Q: What is the starting design, and how does it sit on its target?

The target, an Lrp/AsnC family transcriptional regulator from Pectinatus: MDNLDIKILYLLKENSRITIKEISKKINLTAPAVKSRINKLVESKLIESFTIKISRSLEKRNLIAFITLFMKTTAHAQLQHFLKNNICVVEAYRISGQGCYLIKVIYENDDELVAFLNNISLYGTHQINTTIEQVK

The starting nanobody: DVQLVESGGGLVQPGGSLRLSCAASESIFSDEQMAWYRQGPGEQRELVAVIDDEEDTLYADSVKGRFTISRDNAKNMVYLLMSNLRPEDTAVYYCNRLGPSPWGQGTQVTVSS

Predicted complex (target, then binder):
Amino acid sequence: MDNLDIKILYLLKENSRITIKEISKKINLTAPAVKSRINKLVESKLIESFTIKISRSLEKRNLIAFITLFMKTTAHAQLQHFLKNNICVVEAYRISGQGCYLIKVIYENDDELVAFLNNISLYGTHQINTTIEQVK
Amino acid sequence: DVQLVESGGGLVQPGGSLRLSCAASESIFSDEQMAWYRQGPGEQRELVAVIDDEEDTLYADSVKGRFTISRDNAKNMVYLLMSNLRPEDTAVYYCNRLGPSPWGQGTQVTVSS
């Protein structure tokens, strides 16, 4: 991966609808060369996916909470499998301190949040912070 | 949609046993984590037992040593063997995947003399 590939990545990161023509003008490459480089970045998984960000007002699950989980068991593999496959979990990290996880969840209402907390209840105790306002 | 149908509930005396069954309408894939929940009168639904794809189990403290969760993937079945039942175990019991999923109707367990 060279400096031109890096420039292509940043242009796409700013605006994924940027055209190949616009990229080629900005970095002084032919359109076929830009296309070839993008294809290689996708094939090598240096570009992992193309996706969109939808307004949270349109999404069913638009409330955010952060959960710190303190493990009382050694069942890390079972918990990690659950977190990886749960639709409410946006991000999950094993953090410093033995058996601790920080989990970002999205949810629709209090019943859904309570259900999520119930589903992790056998692994340990938790602290929860619901969000008041997103600043960035 | 996979439908889960619970059965095997009933009226039992304290100290008795029941075996609950959960039948899935479609194949339960080997990587799914399955669970039993219960909801007593006026209570929130609580997680009782979990079994993962490697058949490792976890139990709520209130049922540990008395209840046994098991699975038979070839038959698309999950079971809950309940022994030494107490009046406090009276509830509607639900089987589900561990996570947000539609609930079945459940099966009523009543422990009363």

A: All structures and binding effects here are computed rather than measured, and may be mistaken. Numbering is sequential along each chain, not by an antibody scheme.

The nanobody lies against a largely helical patch. In CDR1, Asp31 hydrogen-bonds through its backbone to target His81, and Gln33 reaches target Gln78, His81 and Phe82. CDR2 covers target Thr73, Gln78, Leu122 and Tyr123, while Leu98 in CDR3 meets target Phe82 and Asn119. Framework Tyr37, Arg45 and Leu47 engage target Asn118, Asn119 and Leu122.

Q: What does Asp56→Leu do in the first round?

A: Asp56, in CDR2, hydrogen-bonds through its backbone to target Gln78. The substitution is predicted to be deleterious, with no reliable binding pose. Leucine has the same backbone, so the cost may come from replacing a charged side chain with a greasy one.

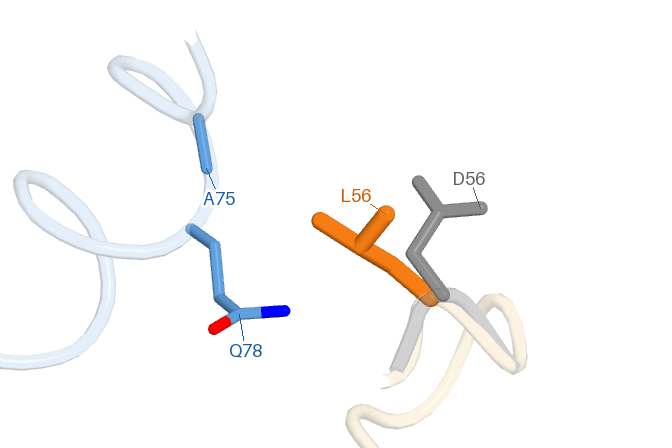
Asp56→Leu overlaid on the earlier pose near target Ala75 and Gln78, with the old side chain gray, the new one orange and target residues blue. Each close-up shows one of several predicted models, with close polar atoms joined by dashes; the text counts only contacts that most of the models share.

Q: And Asp52→Tyr + Gly99→Asp + Pro100→Leu?

A: Asp52 in CDR2 rests against target Gln78. In CDR3, Gly99 grazes target Phe82, Asn86 and Asn119, and Pro100 grazes Asn86, Ile87 and Cys88. The prediction is deleterious, and the placement becomes uncertain. Replacing both glycine and proline could reshape CDR3, though no substitution is isolated.

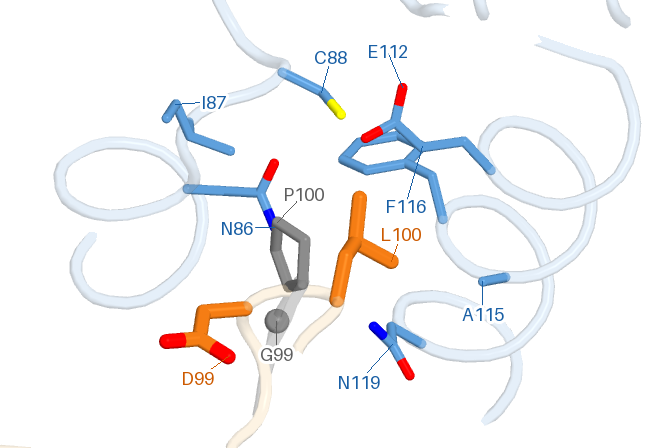
Gly99→Asp and Pro100→Leu near target Asn86, Ile87, Cys88 and Asn119.

Q: How about Asp52→Met + Leu98→Glu?

A: Asp52 contacts target Gln78, and Leu98 lies against target Phe82 and Asn119. This pair is predicted to be strongly deleterious, leaving no dependable pose. A charge beside the phenylalanine ring may be costly, but methionine could also contribute.

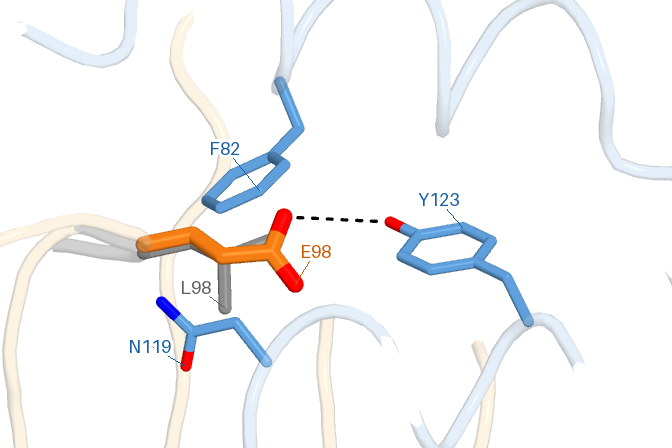
Leu98→Glu with target Phe82, Asn119 and Tyr123.

Q: What comes of Leu58→Phe + Leu98→Gln + Gly99→Leu?

A: Leu58 in CDR2 nestles against target Thr73, Leu122 and Tyr123, while Leu98 and, faintly, Gly99 meet target Phe82 and Asn119. A strongly deleterious effect is predicted, without a settled pose. Extra bulk at 58 or 99 might crowd the interface.

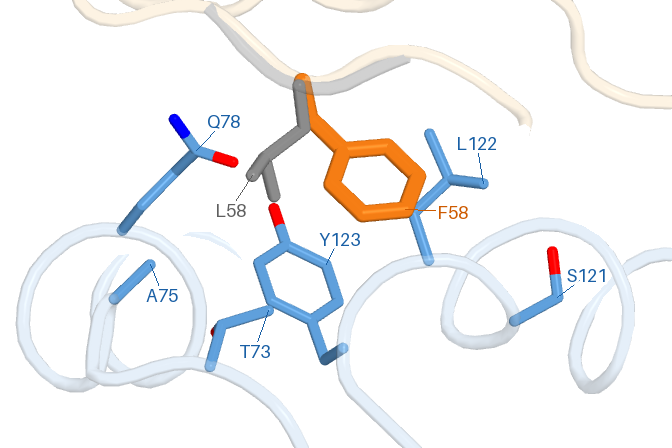
Leu58→Phe overlaid on the earlier pose, near target Thr73, Leu122 and Tyr123.

Q: What about Pro100→Lys alone?

A: Pro100 only brushes target Asn86, Ile87 and Cys88. The change is predicted to be deleterious, and the nanobody's position becomes unclear. Such light contacts explain little; proline may help shape the loop in this design.

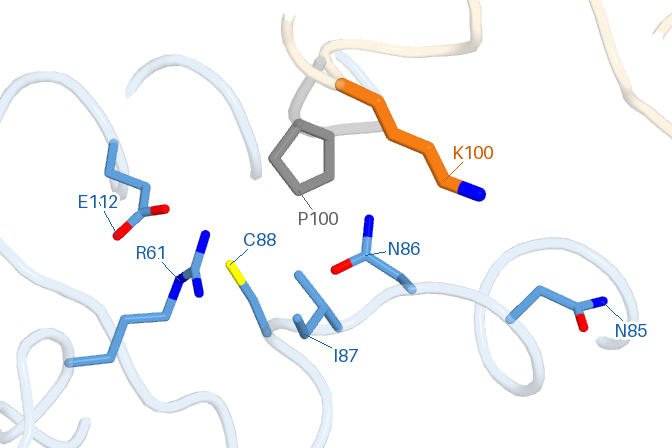
Pro100→Lys overlaid on the earlier pose, near target Asn86, Ile87 and Cys88.

Q: Does Glu55→Gly matter?

A: Glu55, in CDR2, has no lasting contact with the target. The substitution is predicted to be neutral and is not kept. Glycine makes no steady contact either, so this side chain seems dispensable.

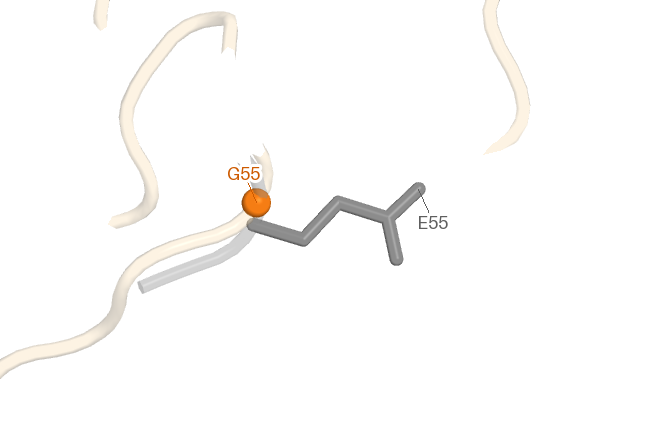
Glu55→Gly, with no target residue close enough to draw.

Q: And Asp56→Ser + Leu58→Ile?

A: Asp56 bonds to target Gln78, and Leu58 touches target Thr73, Leu122 and Tyr123. Together the changes are predicted to be strongly deleterious, with no trustworthy pose. Either the lost charge or isoleucine's branching near the backbone could be responsible.

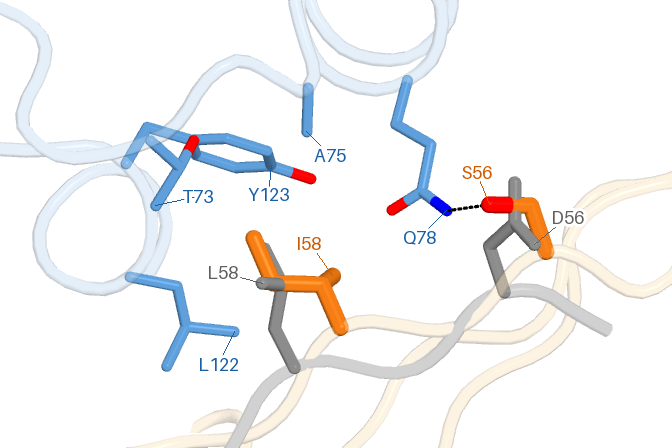
Asp56→Ser and Leu58→Ile with target Thr73, Gln78, Leu122 and Tyr123.

Q: How does Gln33→Glu + Asp52→His + Leu98→Val fare?

A: Gln33 hydrogen-bonds to target His81 and the backbones of Gln78 and Phe82. Asp52 touches target Gln78, and Leu98 touches Phe82 and Asn119. The predicted effect is strongly deleterious, and no clear pose emerges. Glutamate cannot donate hydrogen bonds to backbone carbonyls as glutamine can, which is one possible cause.

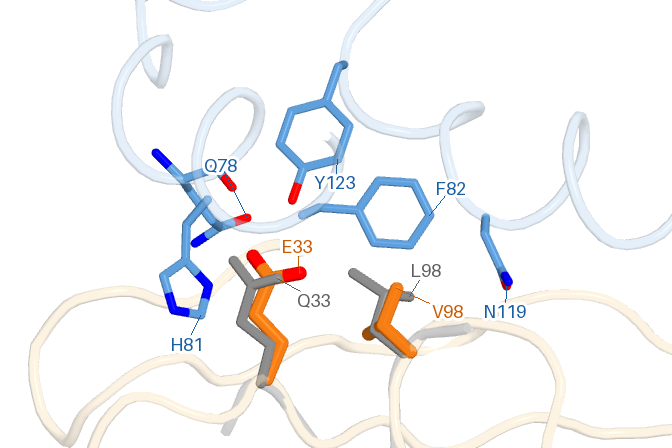
Gln33→Glu and Leu98→Val overlaid on the earlier pose, near target Gln78, His81, Phe82 and Asn119.

Q: What happens with Leu98→Gly + Pro100→Lys?

A: Leu98 covers target Phe82 and Asn119, while Pro100 skims the stretch from target Asn86 to Cys88. This is predicted to be strongly deleterious, with the placement unresolved. The drop exceeds that for Lys100 alone, suggesting that position 98 needs a side chain.

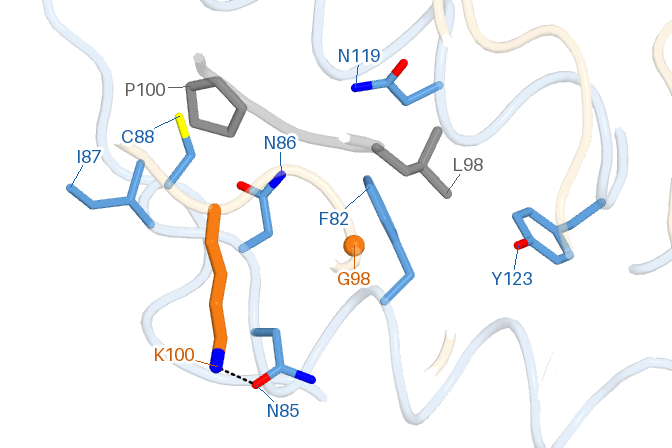
Leu98→Gly and Pro100→Lys near target Phe82, Asn86 and Asn119.

Q: And Phe29→Ser + Asp52→Tyr + Pro100→Ile?

A: Phe29 in CDR1 has no steady target contact, Asp52 meets target Gln78, and Pro100 lightly touches target Asn86, Ile87 and Cys88. The combination is predicted to be strongly deleterious and yields no convincing pose. The contacts do not reveal why.

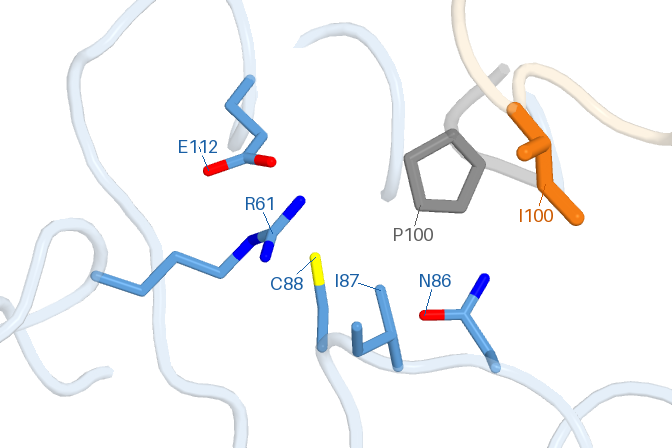
Pro100→Ile overlaid on the earlier pose, near target Asn86, Ile87 and Cys88.

Q: What about Phe29→Pro + Asp56→Glu + Leu98→Gln?

A: Phe29 is off the interface, Asp56 bonds to target Gln78, and Leu98 lies on target Phe82 and Asn119. The set is predicted to be beneficial, and this variant becomes the current lead.

Pro29 stays clear of the target, and Glu56 keeps both the charge and the backbone bond. Gln98 preserves leucine's contacts and adds a hydrogen bond to the backbone of target Asn119, although binder Gln33 loses its bond to the Phe82 backbone. An amide may suit this partly polar spot, but Gln98 also appears in a deleterious combination and cannot take sole credit.

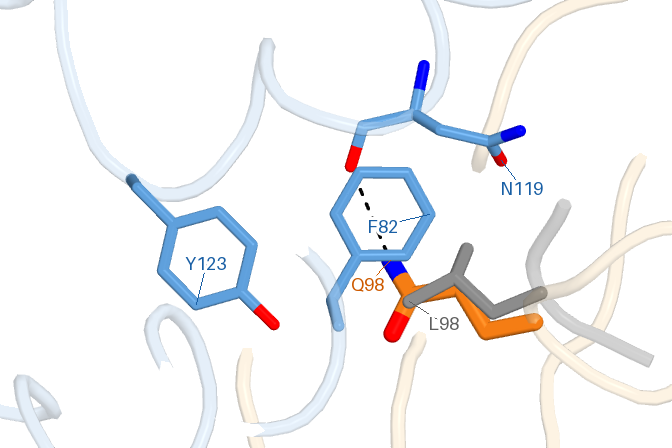
Leu98→Gln with target Phe82, Asn119 and Tyr123.

Q: On that lead, what does Gln33→Leu + Asp52→Tyr do?

A: Gln33 lies against target Gln78 and His81, and Asp52 now hydrogen-bonds to Gln78. The outcome is predicted to be neutral, so the lead stands. Leu33 contacts target Gln78 and Phe82, and Tyr52 contacts Gln78 and His81. The hydrogen bonds from binder positions 52 and 56 to Gln78 disappear, as does a salt bridge between binder Asp61 and target Lys72. Added nonpolar contact may offset those losses.

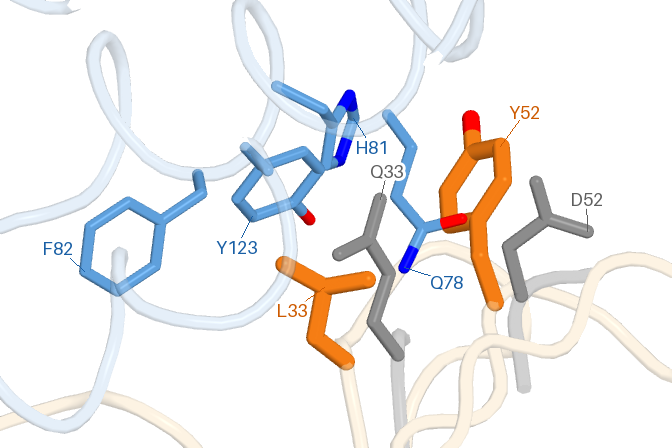
Gln33→Leu and Asp52→Tyr with target Gln78, His81 and Phe82.

Q: And Asp53→Gly + Pro100→Lys?

A: Neither Asp53 in CDR2 nor Pro100 steadily touches the target in the current lead. The pair is predicted to be beneficial, and both are carried forward. Gly53 makes no lasting contact and Lys100 just grazes target Asn85, but binder Gln98 gains a hydrogen bond to target Tyr123. The loops may settle differently. Since Lys100 alone is predicted to be deleterious in the starting design, its effect may depend on context, or Gly53 may supply the gain.

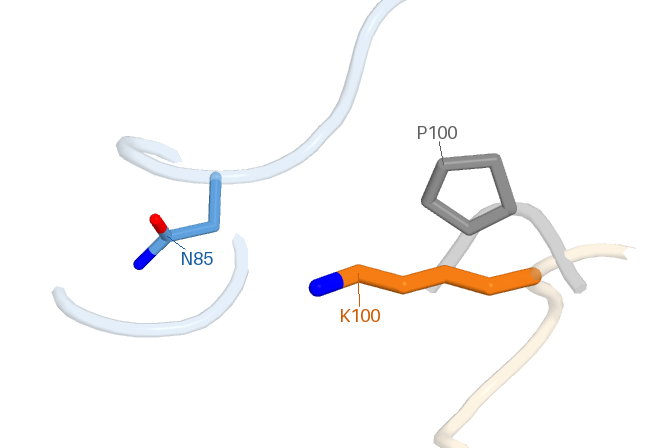
Pro100→Lys beside target Asn85.

Q: What is the effect of Tyr59→Gly?

A: Tyr59, in CDR2, has only a glancing contact with target Leu122. The substitution is predicted to be strongly deleterious, with no reliable pose. That contact hardly explains it; tyrosine may instead support the strand carrying binder Leu58, which glycine would loosen.

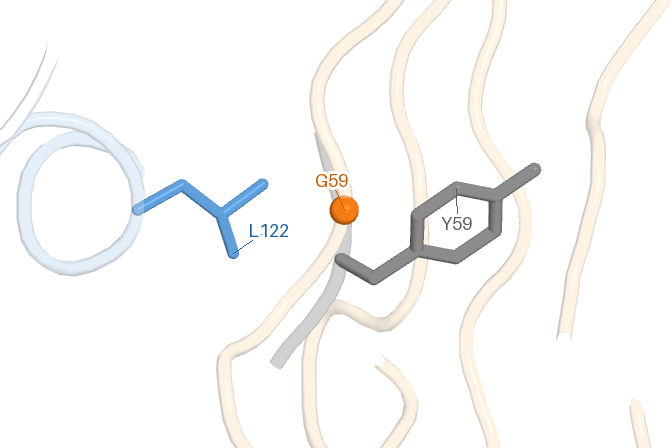
Tyr59→Gly near target Leu122.

Q: How about Glu56→Arg + Leu58→Phe?

A: Glu56 bonds through its backbone to target Gln78, and Leu58 fits against target Thr73, Ala75, Leu122 and Tyr123. A strongly deleterious result is predicted, and the placement is uncertain. Charge reversal and a bulkier ring are both plausible causes.

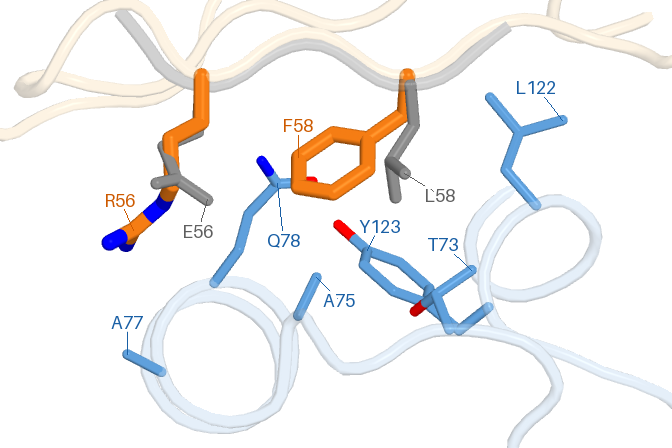
Glu56→Arg and Leu58→Phe overlaid on the earlier pose, near target Thr73, Ala75, Gln78, Leu122 and Tyr123.

Q: What does Gln33→Asn do?

A: Gln33 touches target Gln78 and His81 and hydrogen-bonds to the Gln78 backbone. Shortening it is predicted to be beneficial, and Asn33 joins the current lead. It keeps the hydrogen bond while giving up the other contacts. Binder Val50 now meets target Gln78, though the salt bridge from binder Asp61 to target Lys72 is lost. The shorter amide may let the neighboring surface sit closer.

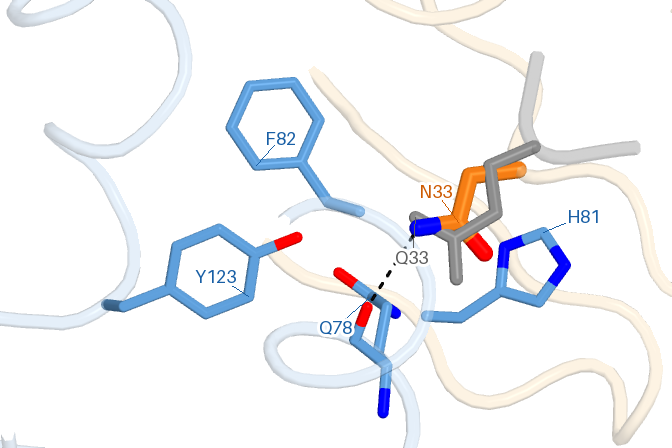
Gln33→Asn with target Gln78, His81, Phe82 and Tyr123.

Q: And Leu58→Asp?

A: Leu58 sits among target Thr73, Ala75, Leu122 and Tyr123. The swap is predicted to be strongly deleterious. Asp58 hydrogen-bonds to Thr73 and still touches Leu122, but loses Ala75 and Tyr123, and binder Glu56 also loses Ala75. Elsewhere, binder Asn33 gains contact with target His81, Val50 with target Leu122, and Asp61 regains its salt bridge. These gains apparently cannot repay putting a charge on a largely nonpolar patch.

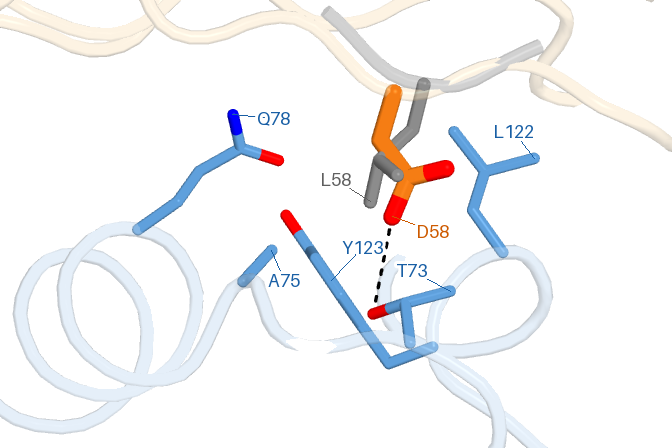
Leu58→Asp with target Thr73, Ala75, Leu122 and Tyr123.

Q: Which design comes out best overall?

A: The one carrying Phe29→Pro + Gln33→Asn + Asp53→Gly + Asp56→Glu + Leu98→Gln + Pro100→Lys. It is predicted to bind far better than the start, with moderate confidence in the modelled interface.

Its sequence: DVQLVESGGGLVQPGGSLRLSCAASESIPSDENMAWYRQGPGEQRELVAVIDGEEETLYADSVKGRFTISRDNAKNMVYLLMSNLRPEDTAVYYCNRQGKSPWGQGTQVTVSS

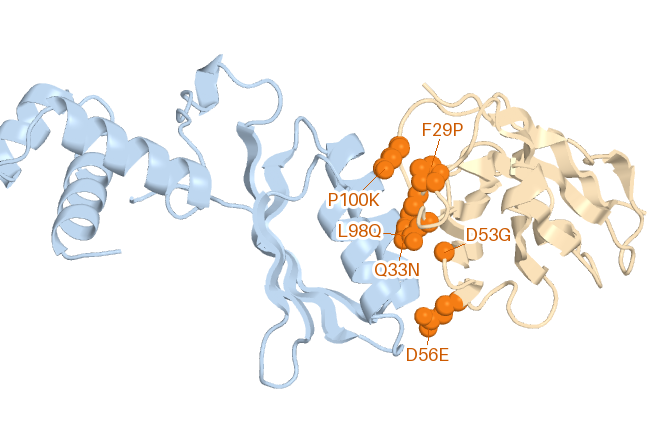
The final complex, with the target pale blue, the binder pale orange and side chains that differ from the start as orange spheres.

Q: What does this target want from a binder?

A: The predictions favor leucine at binder position 58, against target Thr73, Ala75, Leu122 and Tyr123. Around target Gln78 they favor a short amide at 33 and an acidic residue at 56, supported by binder Val50 and Asp52, although Leu33 with Tyr52 is tolerated. At 98, the favored design has glutamine, which touches target Phe82 while hydrogen-bonding to Asn119 and Tyr123, though it is never tested alone. Binder Asp31 holds target His81, and framework Tyr37, Arg45 and Leu47 hold the patch around target Asn118 and Asn119; none of these is varied.

The predictions argue against aspartate at 58, leucine at 56 and glycine at 59. Evidence from combinations also cautions against phenylalanine or isoleucine at 58, serine or arginine at 56, and glutamate, valine or glycine at 98.